# Nanobody mutations against an Actinomycetes endoribonuclease

The target, an endoribonuclease from Actinomycetes or possibly one domain of it: MIQRWNPETVAAPIGPYSHLVRVPADHELVVVSGQIGVLPDGELAGPDAESQTRALLGNLERLLEASGAGPEHLVKVFSMLSGTEHLAGFRTAMRETFTRWYPEADWPAQSLIVVAALARPELVVEVEALIAVPRAV

The starting binder, a 119-residue nanobody: QVQLVESGGGMVQPGGSLRLSCAASGFRFYLSPMSWVRRAPGKGPEWVSYIDALGKEILYADSVKGRFTISRDNAKNTLYLQMNSLKPEDTALYYCARLNFVTLYIDYWGQGTQVTVSS

Predicted structure:
Amino acid sequence: MIQRWNPETVAAPIGPYSHLVRVPADHELVVVSGQIGVLPDGELAGPDAESQTRALLGNLERLLEASGAGPEHLVKVFSMLSGTEHLAGFRTAMRETFTRWYPEADWPAQSLIVVAALARPELVVEVEALIAVPRAV
Amino acid sequence: QVQLVESGGGMVQPGGSLRLSCAASGFRFYLSPMSWVRRAPGKGPEWVSYIDALGKEILYADSVKGRFTISRDNAKNTLYLQMNSLKPEDTALYYCARLNFVTLYIDYWGQGTQVTVSS
């Protein structure tokens, strides 16, 4: 079972994440490339961080399903924004999705940074992730 | 329905200038990267210029660099190509093209506008 916990020797998390996530030896790692805010047909979902984050989380959910996994198998989420003006929209879409995915507040580990630019000027958010799935016998 | 309508072509002498326009409708123009493509008589299509949805990343074919300027007005849903110092080899049918954001392949283009450069 994937274990999530917050040692008392570190201040409590300031957001929806866990300080530590332990992956059992009978799981294998699946690495998710950075996801961007495009729809399955390859169109940009919108100009804003809320629209792009909602779309990329939909992509991540599809990648979880393709891996035989669900949100409970997410180990780490790493998020990159192209400016601080995108924080509010990003948080709105993340909260919407994470409330559905983690009704018991058993969140994965997370990092969030603001960068100077992403690969294309239109992109305002990118999210990569680590998944742990039970090994096939 | 996606529509792209080019205009502004015509006949000019070498060294002349023309400004092409492309009126876009039926899609969210401000989210789409765009290109100009041309087809000279008896030839296949040749990429001319690229502009991203925001107008921040712009690329030109070497044959037109320094002479042509691509621009867009997202409020008017219009793409432009300013063509200066025109040469006979610029004679072609010029197409406005919408690109898929992910693949950057053309997924729609217009009927084109003819540019003829002759003495």

The site lies on two stretches of target loop, Val38 to Pro47 and Arg120 to Leu123. They mix nonpolar side chains with the acidic Asp41, Glu43 and Glu122, and all three binder loops, CDR1 to CDR3, reach them. Numbering is sequential along each chain, with no antibody scheme.

All structures and binding effects here are computed, not measured. Each candidate carries one binder mutation and is compared with the reference, the best design so far.

## Tyrosine in place of Leu31

Does tyrosine in place of Leu31 reduce predicted binding? Yes, it reduces it sharply. Leu31, in CDR1, rests against the target's Gly46 and Pro47, whereas the candidate has no reliable modelled position on the target. An aromatic ring may be too bulky here. The starting design remains the reference.

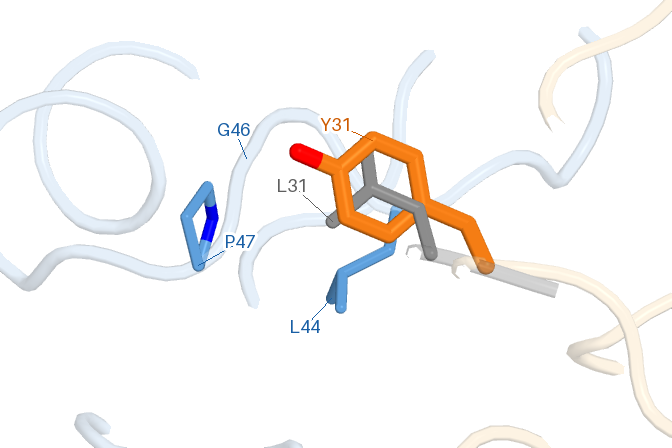
Tyrosine (orange) in place of Leu31 (gray), with target Leu44, Gly46 and Pro47 (blue). These views use one predicted model apiece and draw its polar contacts as dashes; the text follows the consensus of the predictions, so the two can differ.

## Glutamate in place of Arg98

What is the likely effect of glutamate in place of Arg98? A large predicted loss in binding. Arg98, in CDR3, forms a salt bridge with target Glu43, and with glutamate no convincing complex emerges. Reversing the charge probably turns attraction into repulsion. The mutation is dropped.

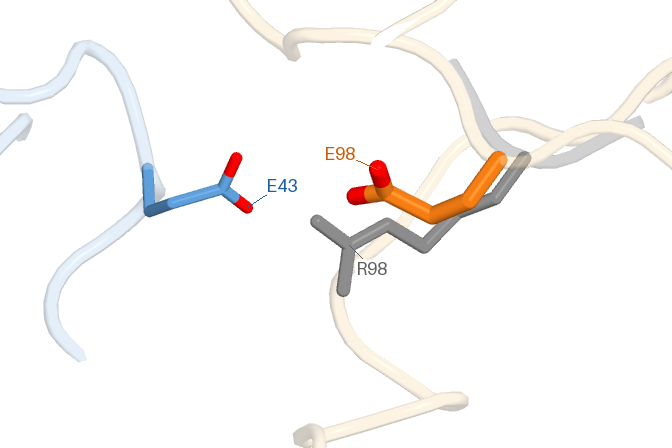
Glutamate in place of Arg98, with target Glu43.

## Isoleucine in place of Leu54

Is isoleucine in place of Leu54 bad news for binding? No, good news: predicted binding rises. At this CDR2 position, both isomers lie against the target's Pro121 and Glu122, so the contacts do not explain the gain. Isoleucine branches nearer the backbone and may fit more snugly. This candidate becomes the reference.

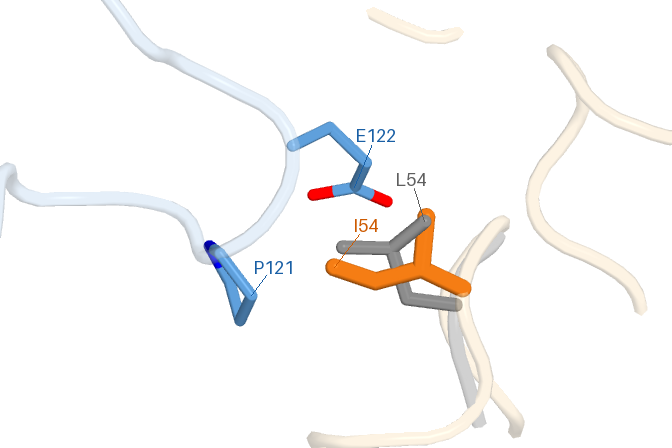
Isoleucine in place of Leu54, with target Pro121 and Glu122.

## Arginine in place of Phe101

Might arginine in place of Phe101 make a weaker binder? Yes, a far weaker one is predicted. Phe101, in CDR3, spans both target stretches, touching Val38, Glu43, Leu44, Arg120, Glu122 and Leu123, while its backbone hydrogen-bonds to Arg120. The candidate cannot be placed with confidence. A positive charge probably suits neither the nonpolar neighbours nor target Arg120, and the reference stands.

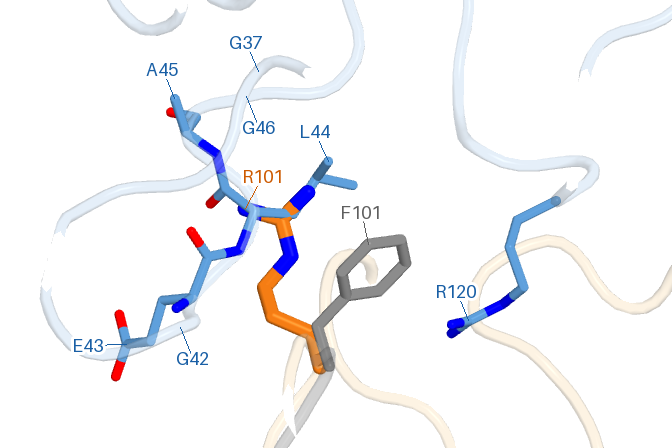
Arginine in place of Phe101, overlaid on the reference pose, with target Glu43, Leu44 and Arg120.

## Tyrosine in place of Val102

If the binder carried tyrosine in place of Val102, would binding get stronger? No, it is predicted to weaken greatly. Val102, in CDR3, nestles against target Val38 and Gly42 and shares a backbone-to-backbone hydrogen bond with the glycine. Tyrosine yields no dependable pose, perhaps because its ring prevents so close an approach. Valine stays.

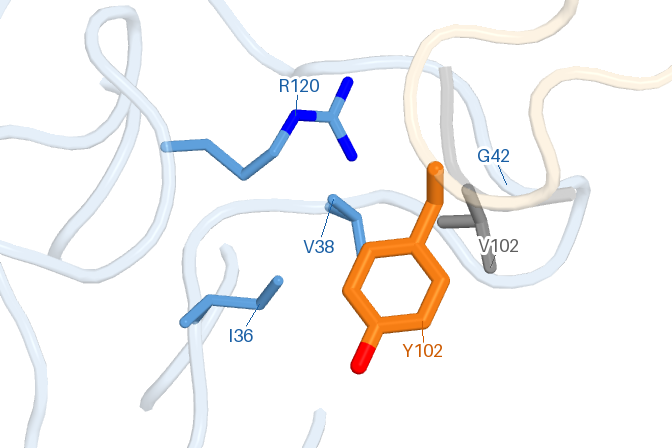
Tyrosine in place of Val102, overlaid on the reference pose, with target Ile36, Val38, Gly42 and Arg120.

## Lysine in place of Ile54

If we introduce lysine in place of Ile54, does binding go down? No, predicted binding holds about steady. Lysine keeps this CDR2 position's contacts with target Pro121 and Glu122 and adds a hydrogen bond to the proline's backbone. Its long carbon chain may stand in for isoleucine, but the extra bond brings no clear benefit. The reference keeps Ile54.

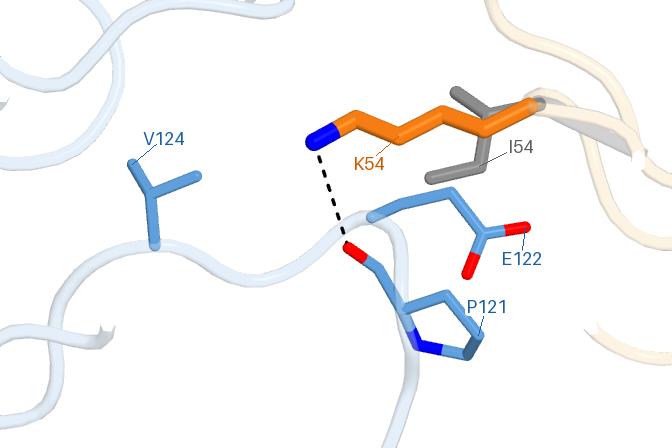
Lysine in place of Ile54, with target Pro121, Glu122 and Val124.

## Glutamine in place of Asp107

Does glutamine in place of Asp107 reduce predicted binding? No, it increases it greatly. Asp107, in CDR3, has no consistent contact with the target, and glutamine only grazes target Glu43. So light a touch hardly explains the gain, which more plausibly comes from removing a negative charge near an acidic loop. This candidate, with Ile54 and Gln107, becomes the reference.

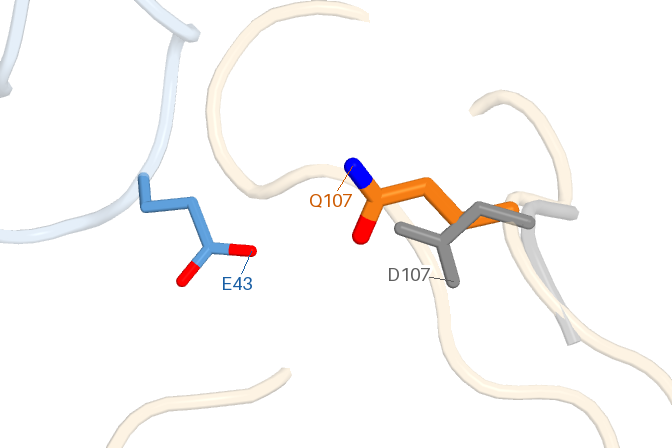
Glutamine in place of Asp107, with target Glu43.

## Glutamate in place of Asn100

What is the likely effect of glutamate in place of Asn100? A steep fall in computed binding. Asn100, in CDR3, hydrogen-bonds to the backbone of target Asp41 and leans on Gly42. The candidate adopts a different pose, in which glutamate forms a salt bridge with target Arg62. Unable to donate a hydrogen bond, glutamate is probably also repelled by the acidic loop. Asparagine stays.

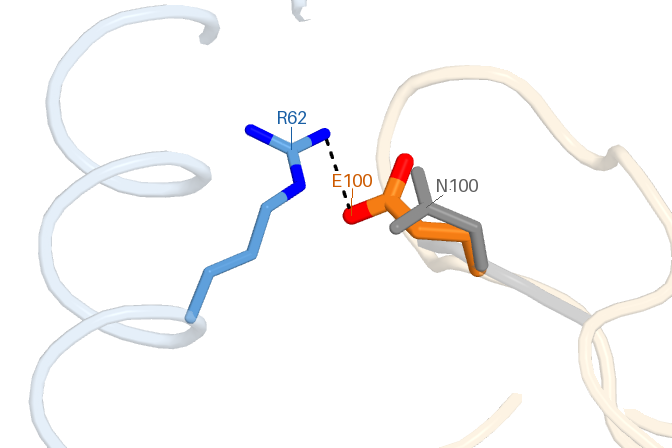
Glutamate in place of Asn100, with target Arg62 and the reference overlaid on the candidate's pose.

## Tyrosine in place of Phe101

Is tyrosine in place of Phe101 bad news for binding? Yes, predicted binding suffers. Tyrosine retains phenylalanine's contacts, adding a hydrogen bond to target Glu122 and a backbone one with Gly42. Elsewhere, binder Arg28 bonds to the backbone of target Ala45, and the backbone of binder Val102 to target Arg120, while binder Glu57 leaves target Pro121. The contacts do not readily explain the loss, though shielding the hydroxyl from water may cost more than the new bonds repay. The reference is unchanged.

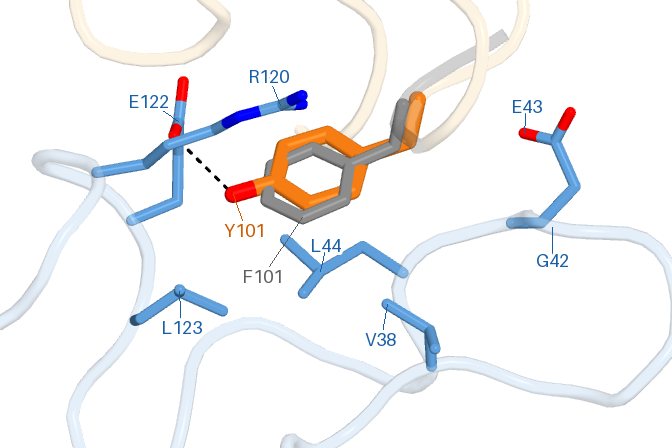
Tyrosine in place of Phe101, with target Val38, Gly42, Leu44, Arg120 and Glu122.

## Leucine in place of Ala53

Might leucine in place of Ala53 make a weaker binder? Yes, the prediction is for a much weaker one. Ala53, in CDR2, sits against target Glu122 and hydrogen-bonds to it through its own backbone. With leucine, no trustworthy arrangement emerges, suggesting too little room for the larger side chain. Alanine is retained.

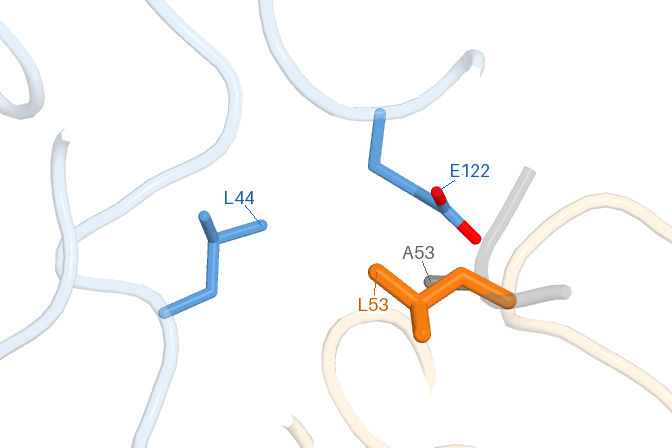
Leucine in place of Ala53, with target Leu44 and Glu122.

## Phenylalanine in place of Leu31

If the binder carried phenylalanine in place of Leu31, would binding get stronger? No, it is expected to weaken severely. Both side chains meet target Gly46 and Pro47, so the contacts leave the loss unexplained. Together with the tyrosine result, it suggests that aromatic rings fit this CDR1 position poorly, with or without a hydroxyl. Leucine stays.

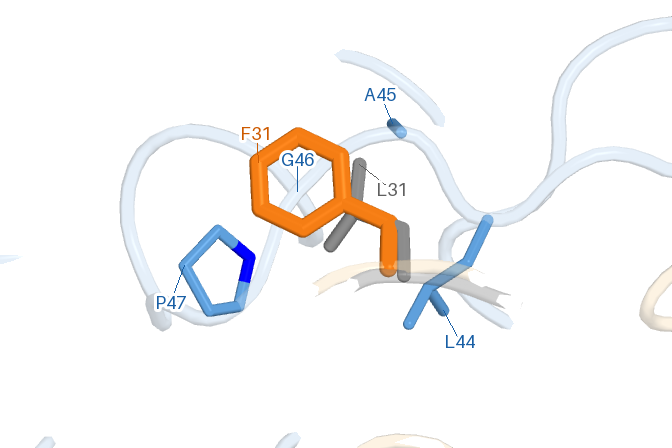
Phenylalanine in place of Leu31, with target Leu44, Ala45, Gly46 and Pro47.

## Valine in place of Phe101

If we introduce valine in place of Phe101, does binding go down? Yes, predicted binding drops steeply. Valine keeps the backbone bond to target Arg120 and touches Glu122, but no longer reaches Val38, Glu43, Leu44 or Leu123. Binder Asp52 and Ile54 also lose target Glu122, and binder Lys56 loses target Pro121. New hydrogen bonds from binder Arg28 and Tyr50 do not compensate. Valine appears too short to bridge the target's loops and is set aside.

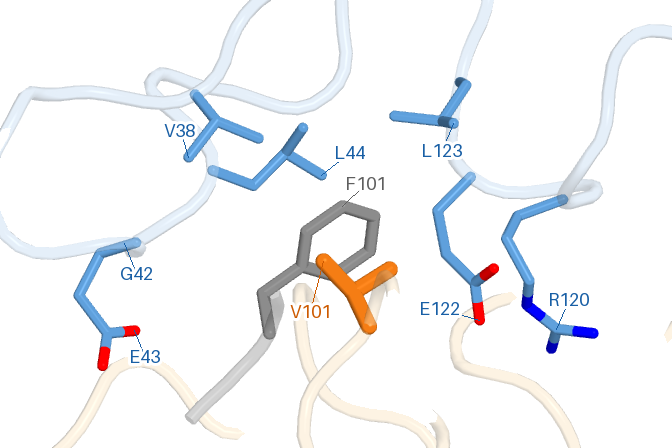
Valine in place of Phe101, with target Val38, Leu44, Arg120, Glu122 and Leu123.

## Glutamate in place of Phe101

Does glutamate in place of Phe101 reduce predicted binding? Yes, by a wide margin. The ring's broad contact gives way to a complex that cannot be modelled reliably. A carboxylate is probably ill suited to sitting between the target's nonpolar Val38, Leu44 and Leu123 and its acidic Glu43 and Glu122. The reference stands.

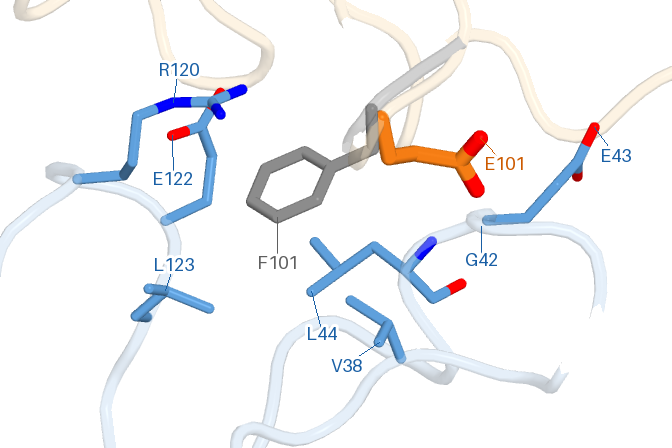
Glutamate in place of Phe101, overlaid on the reference pose, with target Val38, Glu43, Leu44, Glu122 and Leu123.

## Tryptophan in place of Phe101

What is the likely effect of tryptophan in place of Phe101? A large loss in predicted binding. Where phenylalanine touches both target loops, tryptophan leaves the binder's placement uncertain. Aromatic character alone seems insufficient, and the double ring may exceed the available space. Phenylalanine stays.

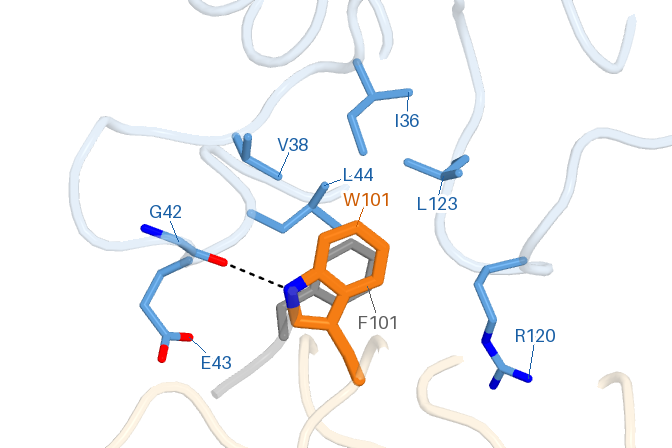
Tryptophan in place of Phe101, with target Ile36, Val38, Leu44, Arg120 and Leu123.

## Lysine in place of Arg98

Is lysine in place of Arg98 bad news for binding? No, computed binding improves. Lysine preserves the CDR3 salt bridge with target Glu43. In addition, binder Leu31 reaches target Leu44, and binder Arg28 hydrogen-bonds to the backbone of target Ala45. The slimmer positive group may let CDR1 settle closer. Lys98 joins Ile54 and Gln107 in the reference.

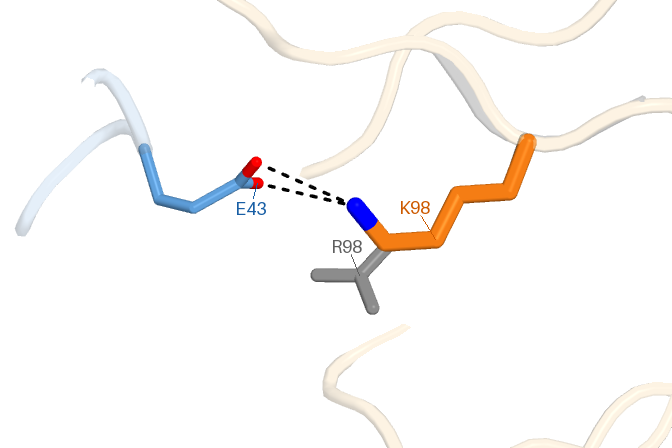
Lysine in place of Arg98, with target Glu43.

## Isoleucine in place of Asp52

Might isoleucine in place of Asp52 make a weaker binder? Yes, a weaker one is predicted. Asp52, in CDR2, touches target Pro121 and Glu122 despite sharing the glutamate's charge. Isoleucine keeps both contacts and removes that like-charge pairing, but binder Lys56 loses touch with target Pro121. Aspartate may help hold CDR2 in shape, and it is kept.

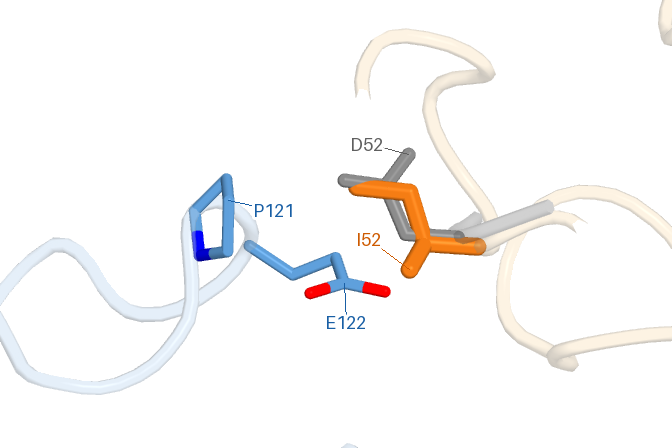
Isoleucine in place of Asp52, with target Pro121 and Glu122.

## What the target wants from a binder

The best design carries isoleucine in place of Leu54, lysine in place of Arg98 and glutamine in place of Asp107. It is predicted to bind far better than the start, with a confidently modelled interface in which binder Asn100 and Gln107 both hydrogen-bond to target Glu43.

Its sequence: QVQLVESGGGMVQPGGSLRLSCAASGFRFYLSPMSWVRRAPGKGPEWVSYIDAIGKEILYADSVKGRFTISRDNAKNTLYLQMNSLKPEDTALYYCAKLNFVTLYIQYWGQGTQVTVSS

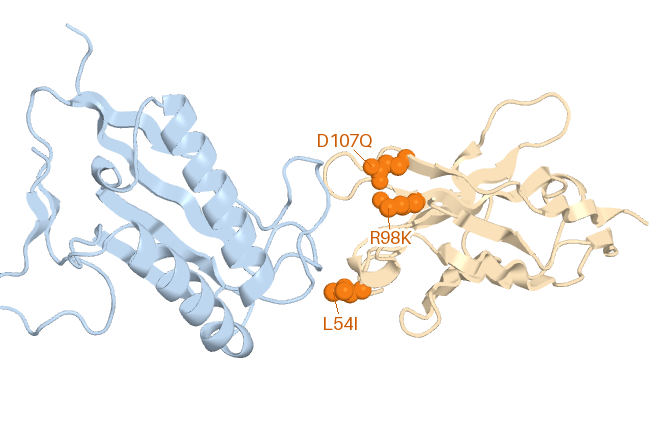
The whole final complex, with the target pale blue, the binder pale orange and side chains that differ from the start as orange spheres.

The predictions favor phenylalanine at binder position 101, bridging the target's loops, over every alternative tried. Facing the acidic stretch around target Glu43, they favor a positive residue at binder position 98, preferably lysine, and neutral amides at 100 and 107. They also favor the binder's aliphatic Leu31, Ala53 and Val102, with isoleucine or lysine at 54 against target Pro121 and Glu122.

They argue against added bulk at binder positions 31, 53 and 102, and against negative charge at 98, 100, 101 and 107. That warning about charge is local, since aspartate fares better than isoleucine at 52.